Student: The target is the Type I restriction enzyme HsdR N-terminal domain-containing protein from Bacteroidota.
Target sequence: MIKVNYPEPVFRFKEENGKEMIFDFIRKQWLLLNEEEWVRQNFIQFLVQELKYPLGLIAVEKEIQLGELKKRFDILVYDRDHKPWMLVECKAGEIALDEKVLHQVLRYNISMPANFLVITNGQFTCAWEKINDELKEISQMPVWK
Starting binder, the first parent sequence: SREELREEFRKLEQKFNRLINKLYRAYKRGGKGSEEEEERLEKEIKEVMKQLQKAYKKLEAAQ

Modelled complex:
Amino acid sequence: MIKVNYPEPVFRFKEENGKEMIFDFIRKQWLLLNEEEWVRQNFIQFLVQELKYPLGLIAVEKEIQLGELKKRFDILVYDRDHKPWMLVECKAGEIALDEKVLHQVLRYNISMPANFLVITNGQFTCAWEKINDELKEISQMPVWK
Amino acid sequence: SREELREEFRKLEQKFNRLINKLYRAYKRGGKGSEEEEERLEKEIKEVMKQLQKAYKKLEAAQ
Repeated sequence: MIKVNYPEPVFRFKEENGKEMIFDFIRKQWLLLNEEEWVRQNFIQFLVQELKYPLGLIAVEKEIQLGELKKRFDILVYDRDHKPWMLVECKAGEIALDEKVLHQVLRYNISMPANFLVITNGQFTCAWEKINDELKEISQMPVWK
Repeated sequence: SREELREEFRKLEQKFNRLINKLYRAYKRGGKGSEEEEERLEKEIKEVMKQLQKAYKKLEAAQ
């Protein structure tokens, strides 16, 4: 289990038609603010501000073709060769992480060769490194290289 | 005690990671023989994940 120290957020908010919106700096668009989006935006800030992951190599809600199946990932971090490096799946903060999210991440990693897998609900964060076709739990987020 | 909570958490975490790797290997093998094993492991992981998150909350509250 990883301890996440979320930085002081610098978010842009607005209200539109009685609904609270949050600005996604990666996709440069206003999104409806809900609990899952809140977790996703805070995790992105953690990656960028705390861990210094390169902003230009982070994709959010990216759809990727895996054989005949299309899958949209919550957060995808690329390495400097633009290959998948880390996959992150987010859930709403009040919802316990369930096994279905984990099963999906495991199945996707068979088809998509990412080095790191992360699941989070903002309160609990689990991460693994893929080493020799085995998953090793990590206690600290990796340094981006 | 806090030490007892840490040991409980560690044991659950070890079991969780062992089950994760068993399930991952079963997914990679695939085929006819793996469906019962996958379903069993998925059920075990569901229970361990619930216990793990509960144990983590207890541990944080004790600090």
The structures are computed, and every shift in binding is a prediction, not a measurement. The first mutant carries Phe9Tyr, Phe16Tyr and Arg25Lys in the binder's helix 1, plus Glu42Lys in helix 2. How does it do?

Tutor: It scores below the parent sequence in predicted binding, so none of the four changes is kept. Tyr9 swaps packing on the target's Met1 for a hydrogen bond to that residue's backbone. Tyr16 keeps Trp128 and meets Glu137, but loses Leu102. Lys25 holds the salt bridge with Glu134. Lys42 still packs on His103 but gives up Glu42's salt bridge with Arg107. A likely factor is the positive charge Lys42 brings near Arg107, though four changes made together can't be separated.

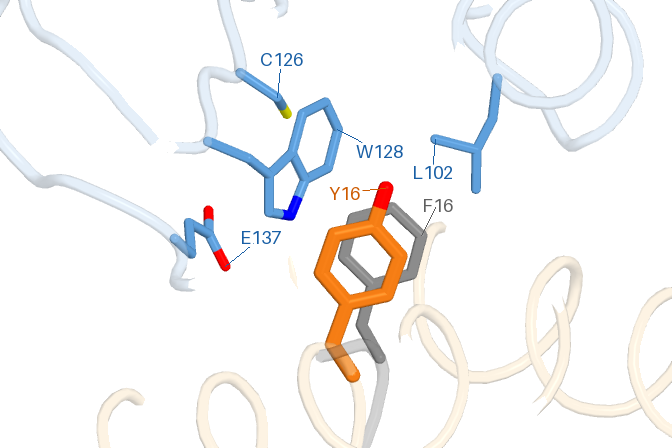
Phe16Tyr, with the old side chain in gray, the new one in orange, and the target's Leu102, Trp128 and Glu137 in blue. These views use one predicted model apiece and draw its polar contacts as dashes; the text goes by what most predictions agree on, which may be fewer bonds.

Student: Next, Asn17Phe and Leu23Thr in helix 1, with Lys46Asn and Tyr56Trp in helix 2?

Tutor: This mutant falls far below the parent sequence, which stays as it was. The model no longer places the binder with confidence, so there are no new contacts to read. In the parent sequence, Leu23 packs on the target's Leu106, Lys46 lies against Glu99, and Tyr56 covers Met1 and Phe124, while Asn17 only grazes Trp128 and Glu137. Leu23Thr may hurt by putting a smaller, more polar side chain against Leu106, but the set doesn't isolate it.

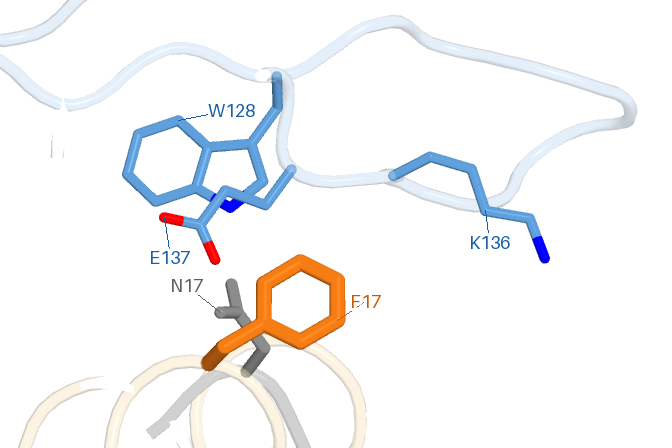
Asn17Phe beside the target's Trp128, Lys136 and Glu137.

Student: What about Glu42Leu alone? Glu42 is the helix 2 residue that packs on His103 and pairs with Arg107.

Tutor: Far above the parent sequence, in prediction, so Leu42 is carried forward. That comes despite losing two salt bridges to Arg107, one from Glu42 and one from the binder's Glu38. Leu42 packs on Glu99, Ile45 now reaches Glu99 and Leu102, and Tyr27 gains a hydrogen bond to His103. Phe16 loses Leu102, and Met49 loses Glu99. My inference is that a nonpolar side chain suits this spot better than a charged one.

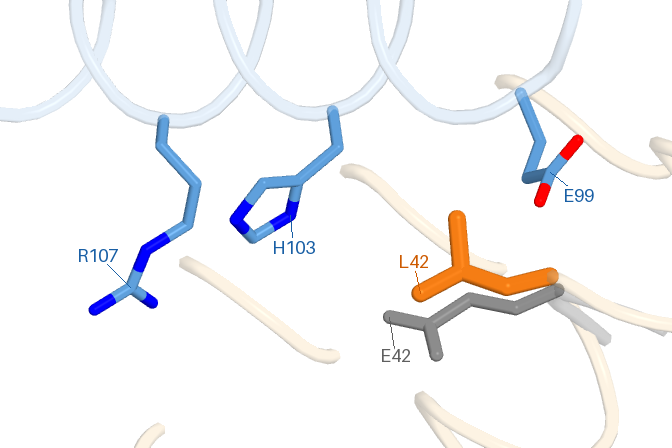
Glu42Leu, with the target's Glu99, His103 and Arg107.

Student: With Leu42 in place, take Asn21Phe and Lys28Tyr in helix 1, plus Lys46Glu and Leu52Glu in helix 2.

Tutor: The predicted binding drops far below the parent sequence, and all four changes are dropped. Again there is no trustworthy placement. What was at stake is clear: Asn21 hydrogen-bonds to the backbone of the target's Leu135, Lys28 packs on Ile110 and pairs with Asp133, Lys46 packs on Glu99, and Leu52 packs on Met1. One plausible problem is Lys46Glu, which sets a negative charge beside Glu99, but no single change can be blamed.

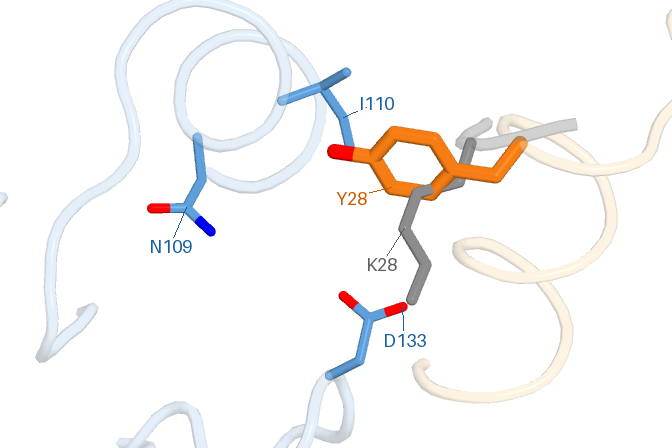
Lys28Tyr laid onto the earlier design's pose, near the target's Asn109, Ile110 and Asp133.

Student: Then Lys28Ile by itself, near the end of helix 1?

Tutor: It scores level with the parent sequence, so Lys28 stays. Ile28 loses the salt bridge with Asp133 and the hydrogen bond to that residue's backbone, yet still packs on both Ile110 and Asp133. Tyr24 also comes to rest on Asp133. Perhaps nonpolar contact makes up for the lost polar ones.

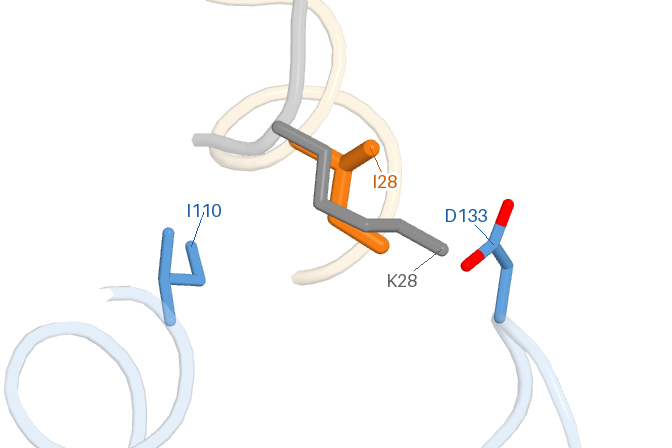
Lys28Ile, with the target's Ile110 and Asp133.

Student: Now Ile20Leu, Tyr24His and Arg25Ile in helix 1, with Ile45Leu in helix 2.

Tutor: Far below the parent sequence, which is unchanged, and the predicted placement is unreliable once more. Beforehand, Ile20 packs on the target's Leu102, Leu106 and Trp128. Tyr24 covers Leu106, Ile110 and Leu135 and hydrogen-bonds to Asn109 and Lys130. Ile45 touches Glu99 and Leu102, and Arg25 hardly meets Glu134. Tyr24His may matter, since histidine is smaller and more polar than tyrosine, but that remains untested on its own.

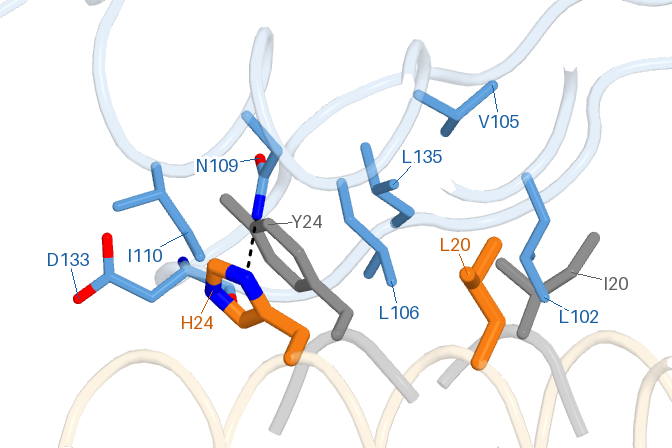
Tyr24His and Ile20Leu, among the target's Leu102, Leu106, Ile110 and Leu135.

Student: Leu52Tyr, then. Leu52 sits in helix 2 and packs on the target's Met1.

Tutor: This one scores above the parent sequence, and Tyr52 joins Leu42 in the new parent sequence. Tyr52 keeps the packing on Met1 and adds hydrogen bonds to Met1's backbone and to Glu137. In exchange, Phe9 loses its packing on Met1, and Glu13 loses its hydrogen bond there. Tyrosine probably suits the site because it offers both an aromatic ring and a polar hydroxyl.

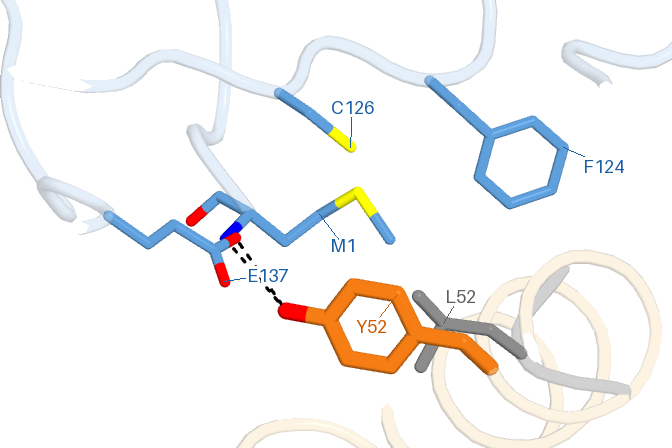
Leu52Tyr, with the target's Met1, Phe124 and Glu137.

Student: Does Lys28Ile behave differently now that Tyr52 is present?

Tutor: No, it comes out even with the parent sequence again, and Lys28 remains. The hydrogen bond to Asp133's backbone goes, while packing on Ile110 stays and contact with Asp133 is gained, by Ile28 and by Tyr24. The same trade-off seems to apply: nonpolar contact stands in for polar contact.

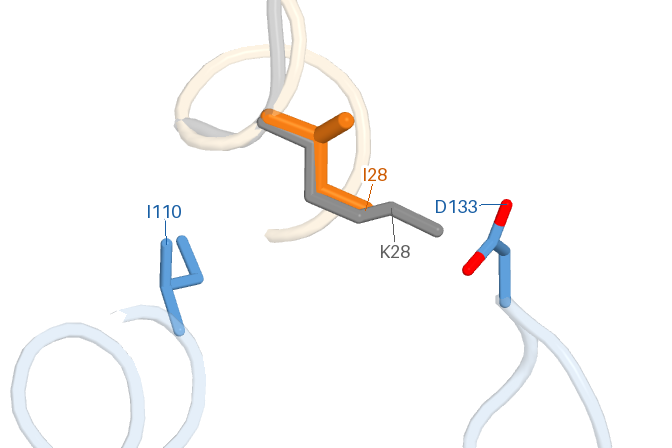
Lys28Ile in the Tyr52 background, with the target's Ile110 and Asp133.

Student: Position 42 again: Leu42Tyr?

Tutor: It scores below the parent sequence, so Leu42 stays. On its own account Tyr42 looks fine, packing on Glu99 and hydrogen-bonding to it. Phe16 regains Leu102, Ile20 regains Leu106, and Met49 regains Glu99. But Ile45 loses both Glu99 and Leu102. The larger ring may displace Ile45, though the contacts don't settle why the prediction worsens.

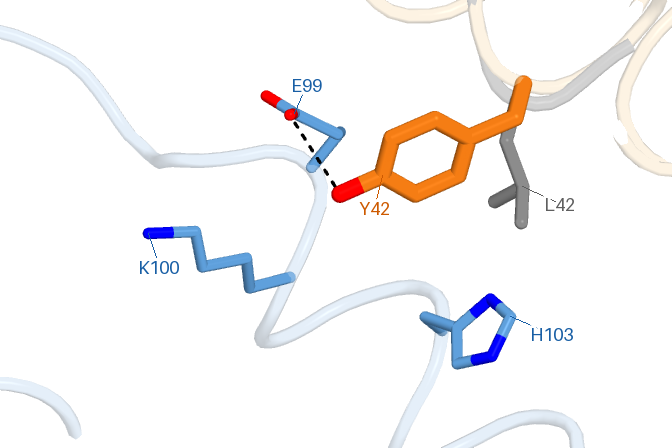
Leu42Tyr, with the target's Glu99, Lys100 and His103.

Student: And Tyr56Trp alone, toward the end of helix 2?

Tutor: There is no real difference from the parent sequence, and Tyr56 is retained. Trp56 keeps Met1 and Phe124 and also reaches Ile2 and Lys3, as a larger aromatic can. Why those extra contacts bring no predicted gain isn't evident.

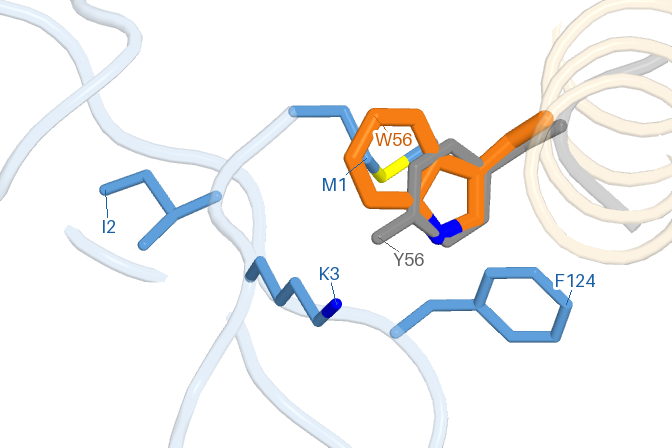
Tyr56Trp, with the target's Met1, Ile2, Lys3 and Phe124.

Student: Next is Lys28Asn in helix 1, with Glu38Arg, Ile45Leu and Tyr52Ile in helix 2.

Tutor: Predicted binding lands far below the parent sequence, and nothing is kept. The binder's position can't be modelled confidently. The parent sequence has Lys28 on Ile110, Glu38 in a salt bridge with Arg107, Ile45 on Glu99 and Leu102, and Tyr52 bonded to Met1's backbone and Glu137. Tyr52Ile removes the hydroxyl needed for those bonds, which may contribute, but the other three changes cloud the picture.

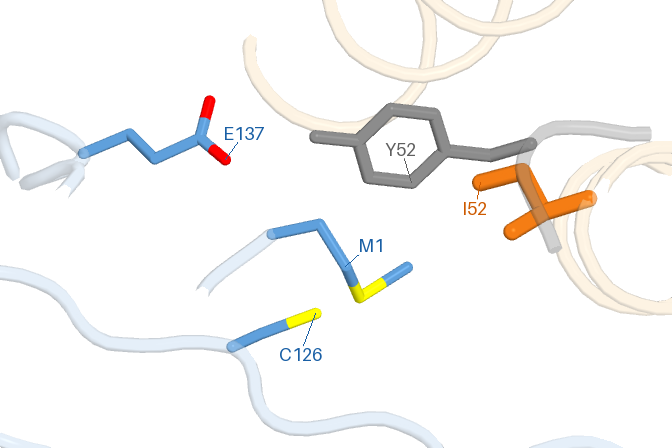
Tyr52Ile, with the target's Met1, Cys126 and Glu137.

Student: How about Phe9Tyr and Lys28Leu in helix 1, with Leu42Trp and Lys57Arg in helix 2?

Tutor: Below the parent sequence, so all four are set aside. Several contacts look good: Tyr9 hydrogen-bonds to Met1's backbone, Trp42 packs on Glu99, Leu102 and His103, and Arg57 keeps Phe124 and adds a hydrogen bond to Gln123. Leu28, however, packs on Asp133 instead of Ile110, and Ile45 again loses Glu99 and Leu102. As with Tyr42, a bulky ring at 42 may crowd out Ile45, but this set can't prove it.

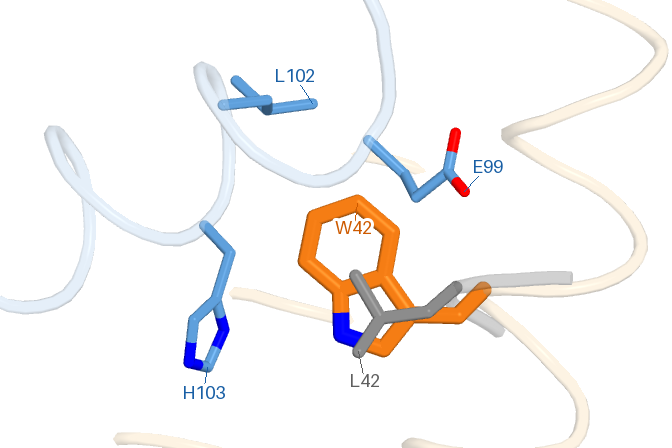
Leu42Trp, with the target's Glu99, Leu102 and His103.

Student: Glu38Gln removes the charge that pairs with Arg107. What happens?

Tutor: The mutant ties with the parent sequence, and Glu38 stays. Gln38 makes no lasting contact with the target, so the salt bridge is gone without a predicted penalty. Losing the negative charge explains the lost bridge, and that bridge seems to add little.

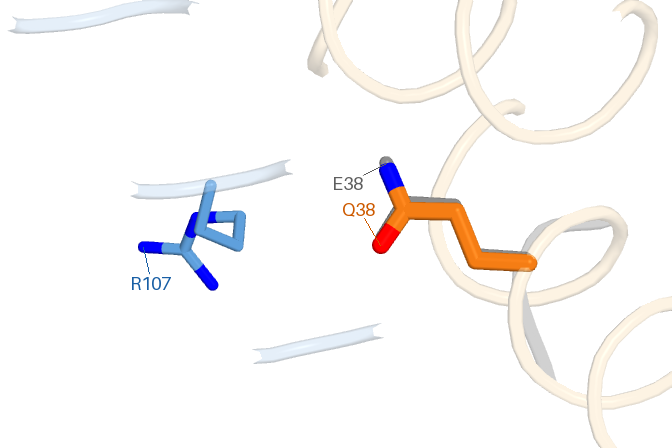
Glu38Gln, with the target's Arg107.

Student: And Glu36Ala, also in helix 2?

Tutor: Predicted binding holds steady, and the parent sequence stands. Neither Glu36 nor Ala36 has a lasting contact with the target, which fits the lack of effect.

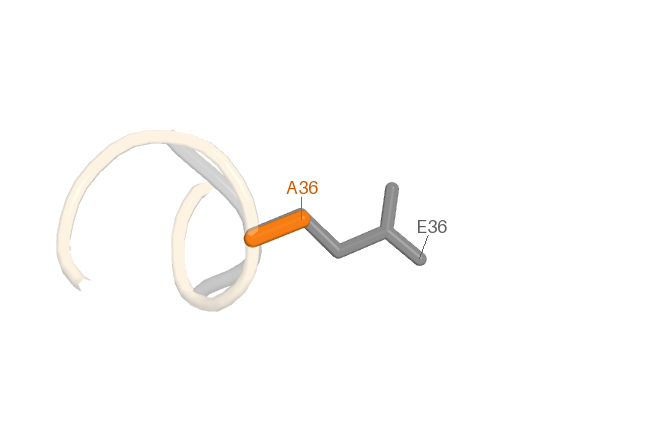
Glu36Ala, with no target residue close enough to be drawn.

Student: Now Ile20Val and Tyr27Val in helix 1, with Glu47Val and Tyr56Trp in helix 2.

Tutor: This mutant scores above the parent sequence, and all four changes are carried forward. Val20 keeps Leu102 and Trp128. Val27 gives up His103 and Leu106 but holds Arg107 and Ile110. Val47 touches nothing on the target, and Trp56 again adds Ile2 and Lys3. Around them, Leu23 gains Leu102, Leu42 packs on His103, and Glu38 hydrogen-bonds to His103. The smaller Val27 may leave His103 open to those neighbors. Tyr56Trp made no difference alone earlier, but the credit can't be divided among the four.

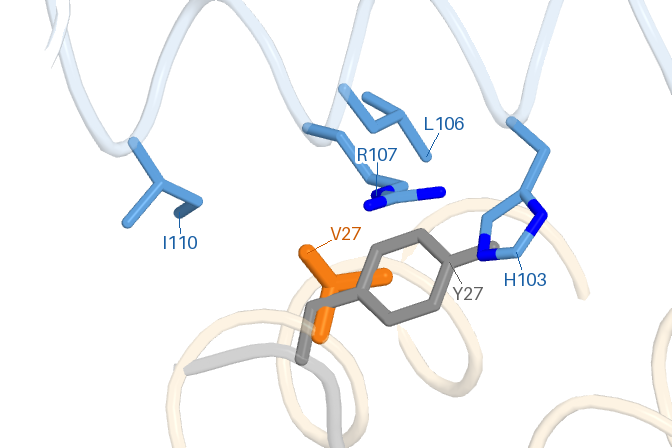
Tyr27Val, with the target's His103, Leu106, Arg107 and Ile110.

Student: On that new parent sequence, Lys28Val?

Tutor: It matches the parent sequence, so Lys28 is kept. Val28 still packs on Ile110 but loses the hydrogen bond to Asp133's backbone, and Tyr24 loses one to Asn109. As with Ile28, a nonpolar side chain appears to be an adequate substitute.

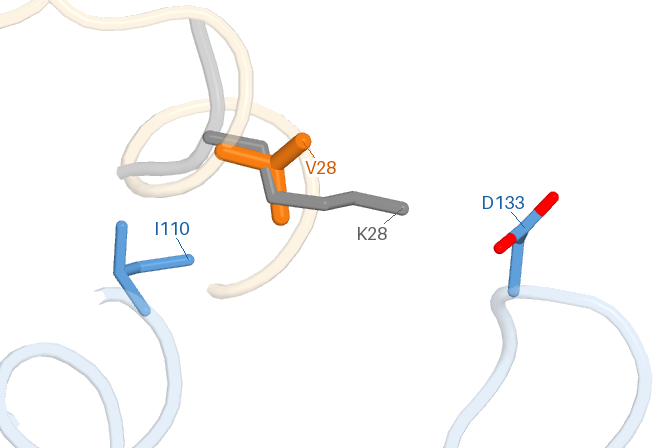
Lys28Val, with the target's Ile110 and Asp133.

Student: Which sequence ends up best?

Tutor: The one with Glu42Leu, Leu52Tyr, Ile20Val, Tyr27Val, Glu47Val and Tyr56Trp. It is predicted to bind far better than the starting binder, though whether it truly binds is unknown.
Final sequence: SREELREEFRKLEQKFNRLVNKLYRAVKRGGKGSEEEEERLLKEIKVVMKQYQKAWKKLEAAQ

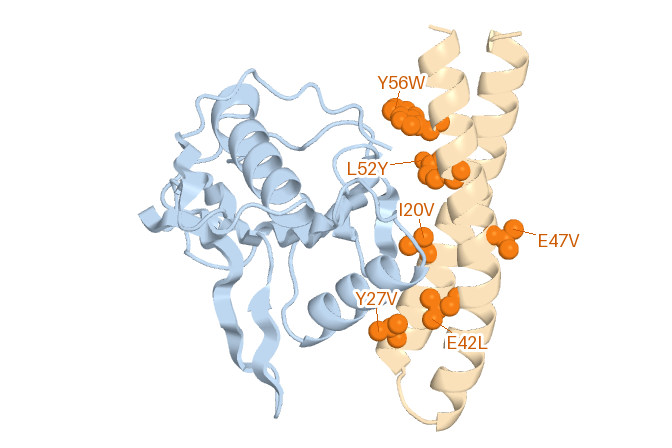
The whole final complex, with the target in pale blue, the binder in pale orange, and the changed side chains as orange spheres.

Student: So what does this target want from a binder?

Tutor: The predictions favor two helices with distinct jobs. On helix 1, positions 16, 20, 23, 24 and 27 lay mostly nonpolar side chains over Leu102, Leu106, Ile110 and Trp128, while Asn21 bonds to Leu135's backbone. On helix 2, position 42 favors leucine: glutamate scores far lower, and tyrosine also scores lower. Ile45 beside it packs on Glu99 and Leu102. Position 52 favors tyrosine over leucine, for Met1 and Glu137. Position 56 accepts tyrosine or tryptophan against Met1 and Phe124.

Position 28 tolerates lysine, isoleucine or valine, and the charge at 38 seems dispensable. The predictions give reason to be wary of large rings at 42 and, less certainly, of a negative charge at 46 near Glu99 or the loss of Tyr24. Those last two were only seen in groups of changes, so they are best tested singly.